# Side-chain changes in a nanobody against a RelE/ParE family toxin

The starting design is a nanobody (VHH) that sets all three of its CDR loops against a largely helical surface of its target, a type II toxin-antitoxin system RelE/ParE family toxin from Pasteurellaceae.

Target sequence: MRIFKTKAFNKFAQKNHILDSELLEAVVRAEQGLIDTDLGGAIIKQRIAREGQGRSGGFRSFIFYRINENSYFVAGISKNARNNISAQELAALKKLAKAYAALTPQQIELQIQNRLFIEVLPEGKHE

Starting nanobody: EVQLVESGGGVVQPGGSLRLSCVASRIDSIVDERAWYRQTPGNQRDWLATILEQVPPEYADSVKGRFTVSRDNAKNTVYLQMNSLRPEDTALYYCRDLIEGYWGQGTLVTVSS

In silico complex, binder last:
Amino acid sequence: MRIFKTKAFNKFAQKNHILDSELLEAVVRAEQGLIDTDLGGAIIKQRIAREGQGRSGGFRSFIFYRINENSYFVAGISKNARNNISAQELAALKKLAKAYAALTPQQIELQIQNRLFIEVLPEGKHE
Amino acid sequence: EVQLVESGGGVVQPGGSLRLSCVASRIDSIVDERAWYRQTPGNQRDWLATILEQVPPEYADSVKGRFTVSRDNAKNTVYLQMNSLRPEDTALYYCRDLIEGYWGQGTLVTVSS
């Protein structure tokens, strides 16, 4: 399974010093059936566990989970700013998830080339 | 709250072009869905186009092929490129935030000889 951040989520992650290893851990929990909230339409909400901290982090991620063997981190919220998303925000995310499901592998590679998708790779710690 | 400011309206001859801009003061939502509408006096606002991030834009039949929407996320701005303008395109053009439902104040487009 390939894992991506959108450009918008990457900016959120950089601002909040969220590591790719912490994002990978959130997906590993989902693969083990530990999904914090299933929002429907291939959308899950997962807490981001911060490296070296013993409690849940103050961040939530919205993930398009297992769309054509890919997962996409598309939005994040800080618990300090918001606890939830609106019905209108969820409806818009569901429209986006459907559009992502229609992407071909070639279109995905184009988004990577244009830096609209940034791949989350386990090898990042080796290079 | 989100404030929307439209600009780029003016007077243009038939067959001409204009580009409208809609700047949002800030985006508080996790997603930005906006639409363009227009209104002539005494009538309801007519939907023209909707844009949501990387979803293909949707257009009303009356403007397909002549109008194009695009976005610049770094500037919180959505554009309406209007080509092959006709006298019936004369209207007050509004931008709307579809997530929270806010309207801009509008920008006037006049297409006349």

Numbering is sequential along each chain, with no antibody scheme applied. In CDR1, Ile30 nestles among the target's Phe62, Ala75, Ile85, Glu89 and Leu93, and its backbone hydrogen-bonds to Glu89. Its neighbours Ser29 and Val31 also touch that glutamate, while Glu33 forms a salt bridge with target Lys95. In CDR2, Leu52, Glu53 and Val55 gather around target Leu96, and in CDR3, Ile99 meets target Gln88.

All structures and outcomes here are computed predictions, untested by experiment. Each step alters the parent sequence, meaning the best design so far, and is compared with it.

## 1. E33Q, L52P, L98R and I99V

Binder Glu33 pairs with target Lys95, Leu52 rests on target Ala92, Lys95 and Leu96, and Ile99 meets target Gln88, while binder Leu98 has no lasting contact. What happens when all four change?

Predicted affinity decreases sharply. Gln33 trades the salt bridge for a hydrogen bond to the backbone of target Ala92, Pro52 only grazes target Leu96, and Val99 moves to target Glu89 and Ala92. Arg98 lies near target Lys95, so repulsion may compound the lost packing.

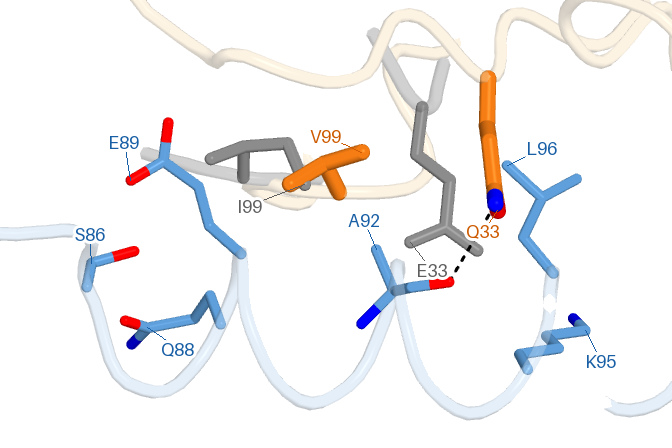
I99V and E33Q near target Gln88, Ala92 and Lys95, with old side chains gray, new ones orange and target residues blue. These views use one predicted model apiece and draw its polar contacts as dashes; the discussion ignores those that don't recur across predictions.

## 2. S29N, V31I, L98A and I99L

Binder Ser29 touches target Glu89, Val31 touches target Glu89 and Ala92, Ile99 meets target Gln88, and Leu98 has no regular partner. How do these replacements fare together?

Computed binding goes down steeply. Ile31 reaches target Leu93 and Leu96, and Leu99 adds target Glu89, but Asn29 disengages and binder Ile30 loses target Leu93. Those losses may outweigh the gains, though no single change can be blamed.

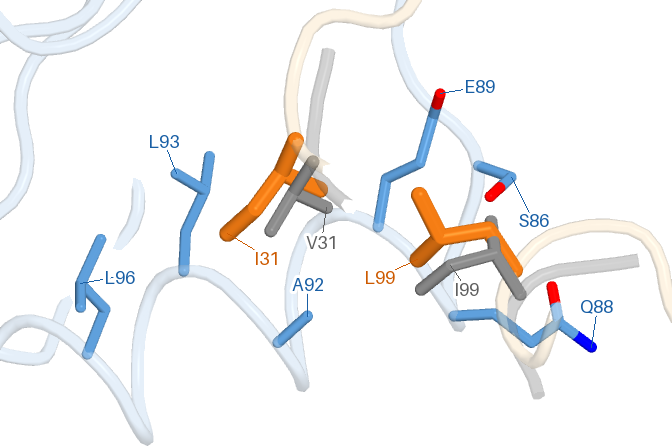
V31I and I99L beside target Gln88, Glu89, Leu93 and Leu96.

## 3. Q54D

Binder Gln54 only brushes the target's Leu96, Tyr100, Gln111, Leu116 and Phe117. What does a shorter, negatively charged side chain do here?

Predicted affinity increases, and Q54D joins the parent sequence. Asp54 settles against target Leu116, and binder Val55 gains target Tyr100. The shorter residue may let CDR2 seat more closely.

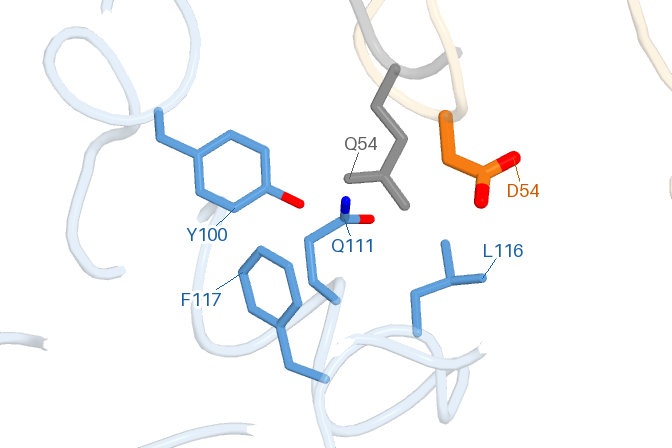
Q54D among target Tyr100, Gln111, Leu116 and Phe117.

## 4. V31I

Binder Val31 lies against target Glu89 and Ala92. Does an extra carbon matter?

Computed binding is essentially unchanged, so valine stays. Ile31 keeps both partners and adds target Leu93 and Leu96, a reminder that added contact need not bring a predicted gain.

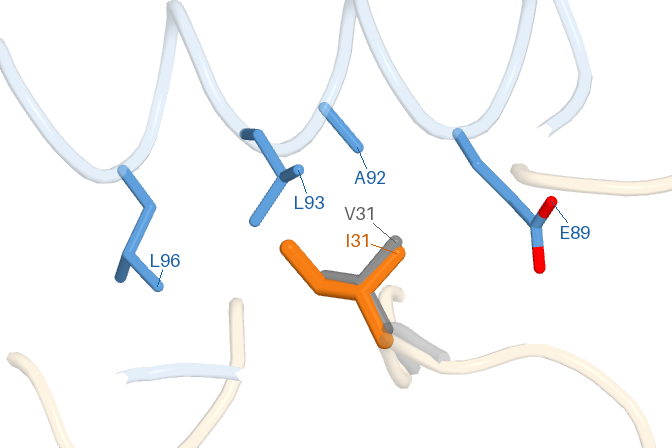
V31I against target Glu89, Ala92, Leu93 and Leu96.

## 5. L52Y, V55I, E100K and G101K

Binder Leu52 touches target Lys95 and Leu96, and Val55 touches target Leu96, Ala99 and Tyr100. Binder Glu100 and Gly101 make no persistent contact. What follows from a bulkier CDR2 and a more positive CDR3?

Computed binding goes up, and all four changes are carried forward. Tyr52 rests on target Leu96, Ile55 extends to target Leu103 and Phe117, and binder Asp54 now hydrogen-bonds to target Thr6 and the Ala8 backbone. Binder Lys100 skims target Gln88, Lys101 sits near the like-charged target Lys95, and the Glu33 salt bridge and Val31 packing disappear. A better-seated CDR2 plausibly outweighs these costs, but the changes are not tested separately.

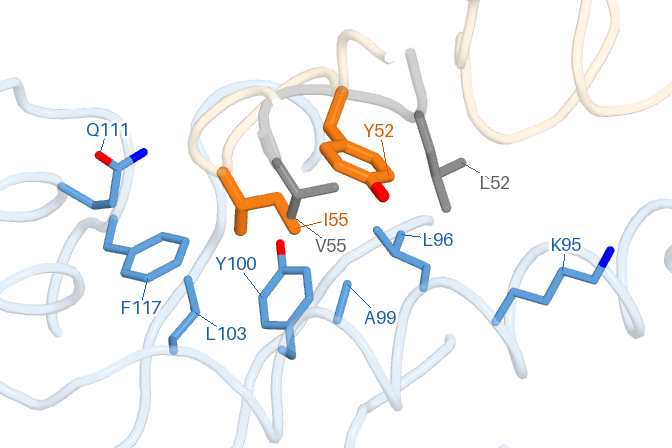
V55I and L52Y with target Leu96, Ala99, Tyr100, Leu103 and Phe117.

## 6. S29K, V31T, Y52A and P56I

Binder Ser29 and Val31 now touch the target only lightly, while Tyr52 leans on target Leu96 and Pro56 on target Gln111. How does the interface respond to replacing them?

Predicted affinity decreases greatly, and the variant has no reliable placement. Removing the tyrosine ring and the proline's backbone restraint could loosen CDR2, but there are no dependable contacts to confirm this.

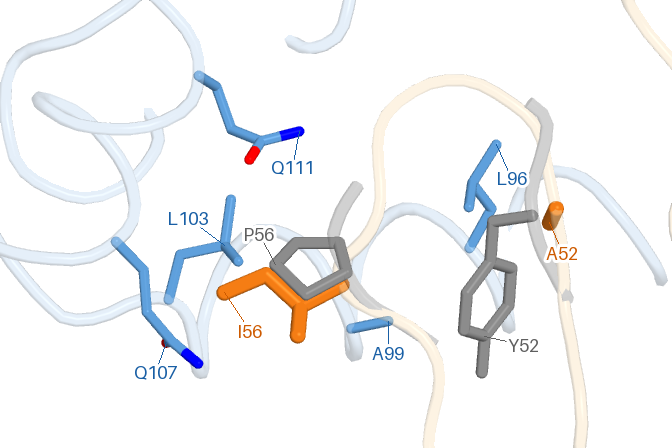
P56I and Y52A, laid onto the earlier design's pose, near target Leu96, Gln107 and Gln111.

## 7. D54Q

Binder Asp54 hydrogen-bonds to target Thr6 and the Ala8 backbone, and through its own backbone to target Gln111. What if glutamine returns?

A large decrease in predicted affinity follows, and the nanobody shifts. Gln54 turns to target Leu96 and Tyr100. Although the Glu33 salt bridge returns, binder Tyr52 loses target Leu96 and Ile55 loses target Tyr100 and Leu103. Aspartate's short carboxylate, well suited to accepting hydrogen bonds from a hydroxyl and a backbone amide, appears to position the loop.

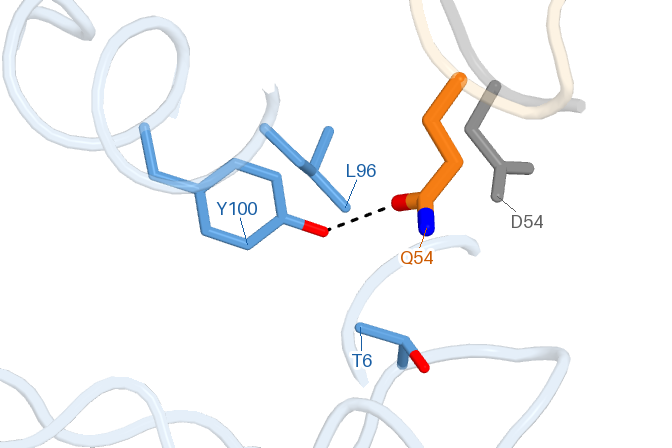
D54Q with target Thr6, Leu96 and Tyr100, the old binder laid onto the new pose.

## 8. I30Y and E53M

Binder Ile30 sits among target Ala75, Ile85, Glu89 and Leu93, while Glu53 grazes target Ala8 and Leu116. What do tyrosine and methionine bring?

Computed binding goes far down, with no trustworthy bound arrangement. Tyrosine may be too bulky for the pocket, although the methionine could also contribute.

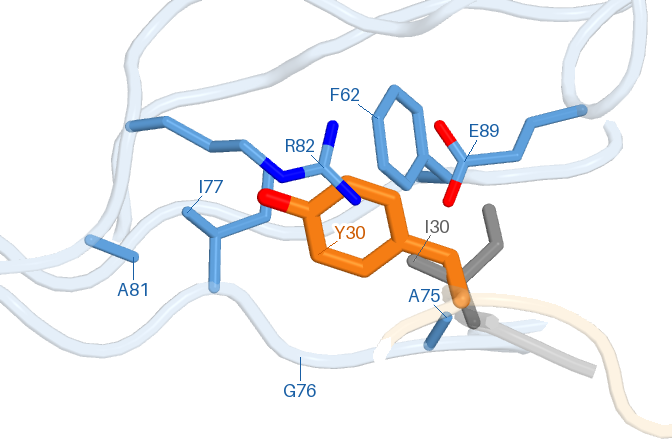
I30Y among target Phe62, Ala75, Ile77 and Glu89.

## 9. I30L, E33R, Y52W and I99V

Binder Ile30 occupies its pocket, Glu33 brushes target Ala92 and Leu96, Tyr52 covers target Leu96, and Ile99 now contacts target Glu89 and Ala92. Where does this combination lead?

Predicted affinity decreases markedly. Leu30 reaches target Phe62 and Ile77 but leaves Leu93, Trp52 spreads over target Lys95, Leu96 and Ala99, and Val99 keeps the same partners. Arg33 brings positive charge close to target Lys95, and binder Asp54 loses its bonds to target Thr6 and Ala8. Both are plausible causes, as is the altered pocket fit.

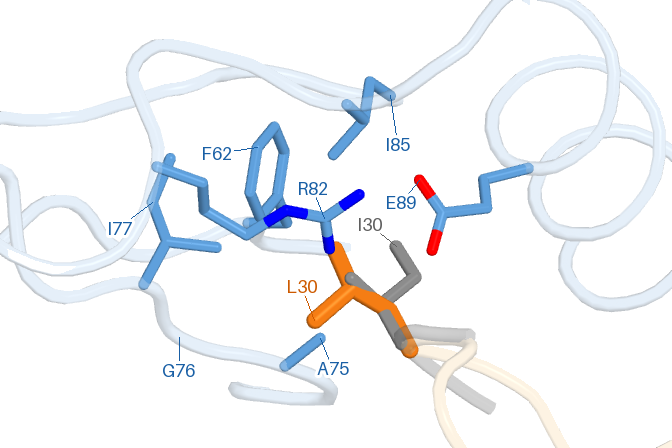
I30L with target Phe62, Ala75, Ile77, Ile85 and Glu89.

## 10. I30V

Binder Ile30 contacts target Ala75, Ile85, Glu89 and Leu93. What is the effect of trimming it by one carbon?

Predicted affinity holds about level, and the parent sequence keeps isoleucine. Val30 gives up target Leu93 but retains the other partners and the backbone hydrogen bond. Both residues branch at the beta carbon, a shape that seems to suit this pocket.

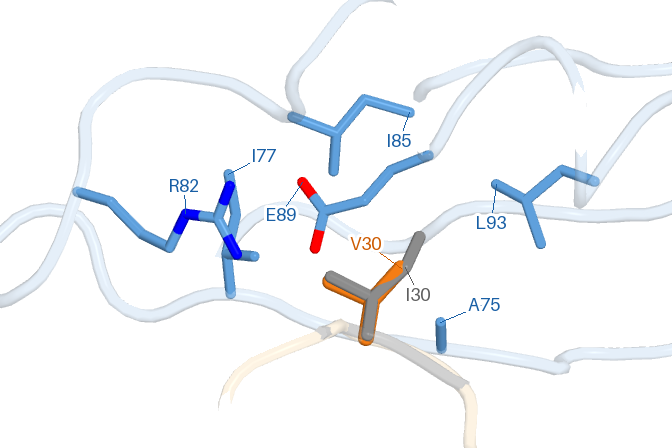
I30V beside target Ala75, Ile85, Glu89 and Leu93.

## 11. I30A and K100R

Binder Ile30 lodges between target Ala75, Ile85 and Leu93, whereas Lys100 scarcely reaches target Gln88. What happens with alanine at the first site and arginine at the second?

Computed binding goes down heavily, and the nanobody's position becomes uncertain. Since K100R preserves charge at a peripheral site, an underfilled pocket is the likelier explanation.

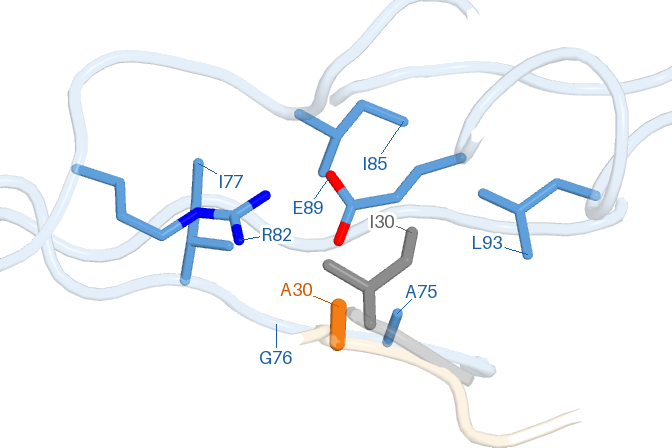
I30A amid target Ala75, Ile85, Glu89 and Leu93.

## 12. S29T, I30A, E33G and I99M

With binder Ile30 in the pocket, Ser29 skims target Glu89, Glu33 skims target Ala92 and Leu96, and Ile99 rests on target Glu89 and Ala92. How does I30A fare in this company?

Again predicted affinity decreases sharply, and no convincing complex emerges. Sharing I30A with step 11 strengthens the suspicion that alanine is too small, though neither step isolates it.

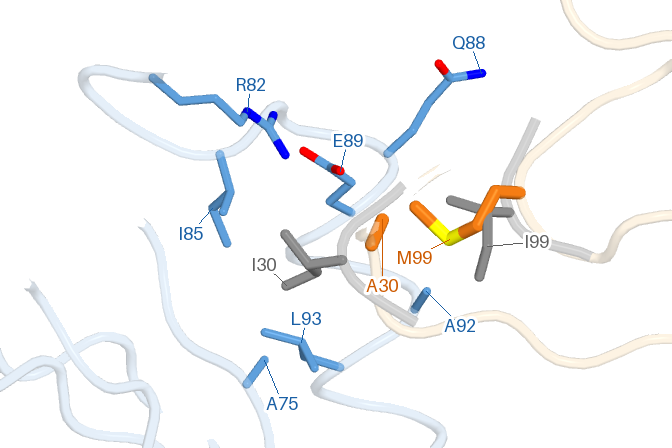
I99M and I30A, laid onto the earlier design's pose, near target Ile85, Glu89, Ala92 and Leu93.

## 13. D54W and P56I

Binder Asp54 bonds to target Thr6, Ala8 and Gln111, and Pro56 lies against that same glutamine. What do larger hydrophobic residues do in their place?

Computed binding goes down by a wide margin, leaving the docking unresolved. Tryptophan cannot reproduce the carboxylate's hydrogen bonds and may crowd the site, while losing proline may reshape the loop.

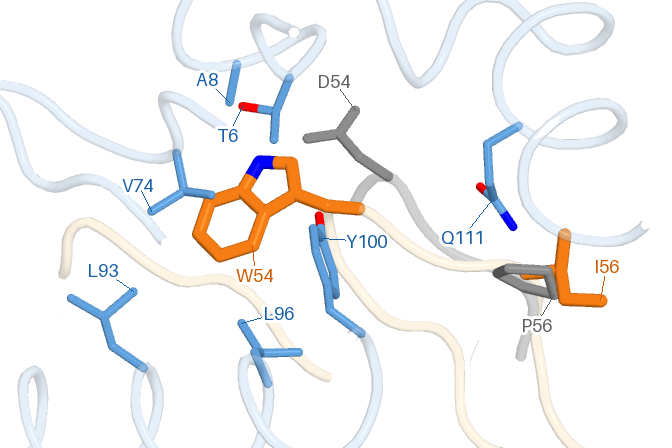
D54W and P56I near target Thr6, Ala8, Tyr100 and Gln111.

## 14. D54G

The side chain of binder Asp54 engages target Thr6 and Ala8. What if it is removed altogether?

Predicted affinity decreases, though less than with glutamine. Gly54 keeps the backbone bond to target Gln111, and binder Glu53 takes over the bonds to Thr6 and Ala8. The compensation seems incomplete, as binder Ile55 loses target Ala99 and Phe117, and Pro56 loses target Gln111.

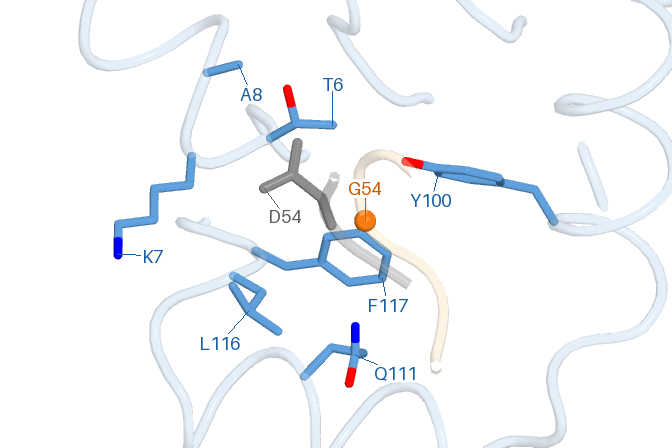
D54G with target Thr6, Lys7, Ala8 and Gln111.

## 15. I30F

Binder Ile30 combines packing in the pocket with a backbone bond to target Glu89. How does a nonpolar aromatic ring compare?

This single change sends computed binding far down. Phe30 reaches target Phe62, Ile77 and Arg82 but loses Ala75, Leu93 and the backbone bond. Binder Asp54 also loses its bonds to target Thr6 and Ala8, suggesting that an oversized residue in CDR1 unsettles CDR2.

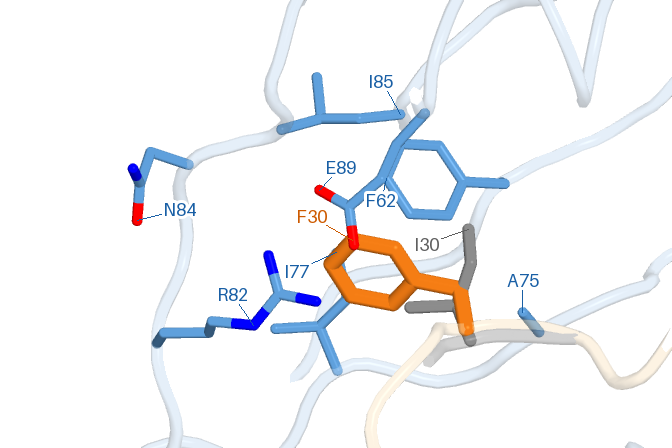
I30F among target Phe62, Ile77, Arg82, Ile85 and Glu89.

## 16. E33L and I99V

Binder Glu33 lightly touches target Ala92 and Leu96, and Ile99 sits on target Glu89 and Ala92. What comes of leucine and valine here?

Predicted affinity increases, and both changes enter the parent sequence. Their own contacts stay the same. Elsewhere, binder Tyr52 gains target Ala99, Pro56 gains target Gln107, and Ile55 loses target Leu96. The contacts do not clearly explain the gain, though leucine may suit these nonpolar neighbours better than a glutamate that has lost its salt bridge.

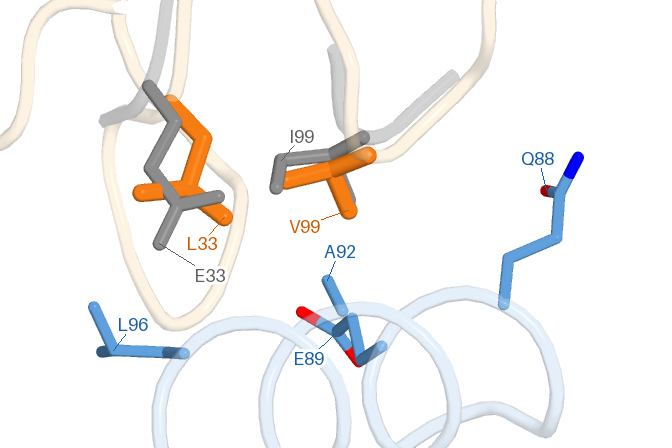
I99V and E33L beside target Gln88, Glu89, Ala92 and Leu96.

## 17. D28E

Binder Asp28 makes only glancing contact with target Arg82 and Glu89. Does a longer acidic side chain make a difference?

Computed binding stays about the same, and aspartate remains. Glu28 is just as loosely engaged, probably because this position lies at the rim of the interface.

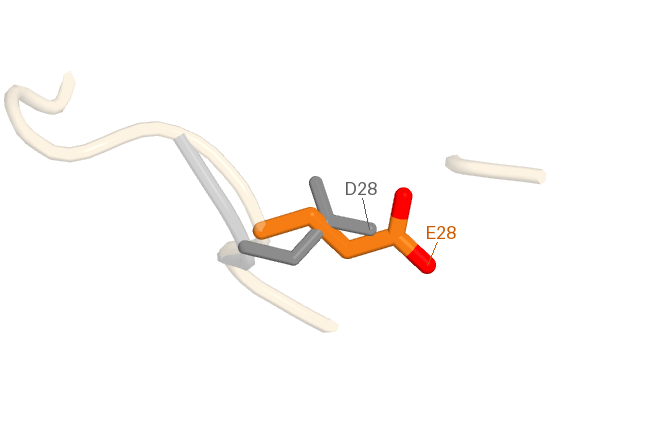
D28E, with no target residue close enough to be drawn.

## The final design

The best design is the one from step 16, whose predicted affinity is far above that of the start. It carries E33L, L52Y, Q54D, V55I, I99V, E100K and G101K, and its interface is modelled with confidence.

Final nanobody: EVQLVESGGGVVQPGGSLRLSCVASRIDSIVDLRAWYRQTPGNQRDWLATIYEDIPPEYADSVKGRFTVSRDNAKNTVYLQMNSLRPEDTALYYCRDLVKKYWGQGTLVTVSS

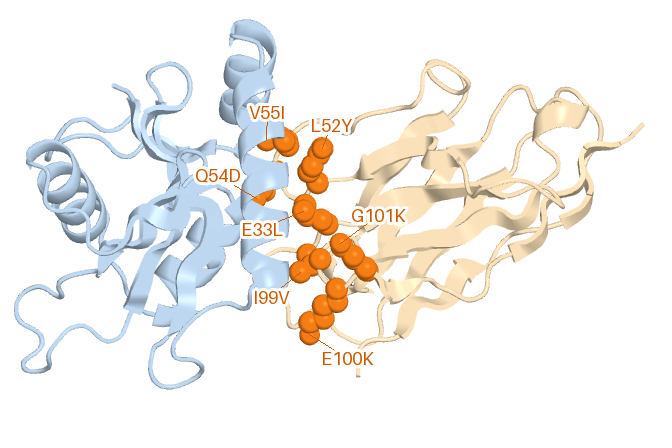
The whole final complex, with the target pale blue, the binder pale orange and side chains that differ from the start as orange spheres.

## What this target wants from a binder

The predictions favor a medium-sized, beta-branched hydrophobic residue at binder position 30. Isoleucine fits among target Phe62, Ala75, Ile85 and Leu93 with its backbone bonded to Glu89, and valine does about as well. Phenylalanine is strongly disfavored, while tyrosine, leucine and alanine appear only in combinations that fare poorly.

At binder position 54 they favor aspartate, bonded to target Thr6 and the Ala8 backbone, over glutamine or glycine. Nonpolar packing surrounds it in the best design: Tyr52 on target Leu96 and Ala99, Ile55 on target Ala99, Tyr100, Leu103 and Phe117, and Pro56 on target Gln107 and Gln111. Binder Val99 covers target Glu89 and Ala92. The evidence for these supporting residues comes from grouped changes.

The salt bridge to target Lys95 appears dispensable. Positive charge near that lysine deserves caution, since both variants placing arginine there fare badly, although binder Lys101 is tolerated. Above all, the predictions disfavor extra contact that comes at the cost of the fit at position 30 or the hydrogen bonds of Asp54.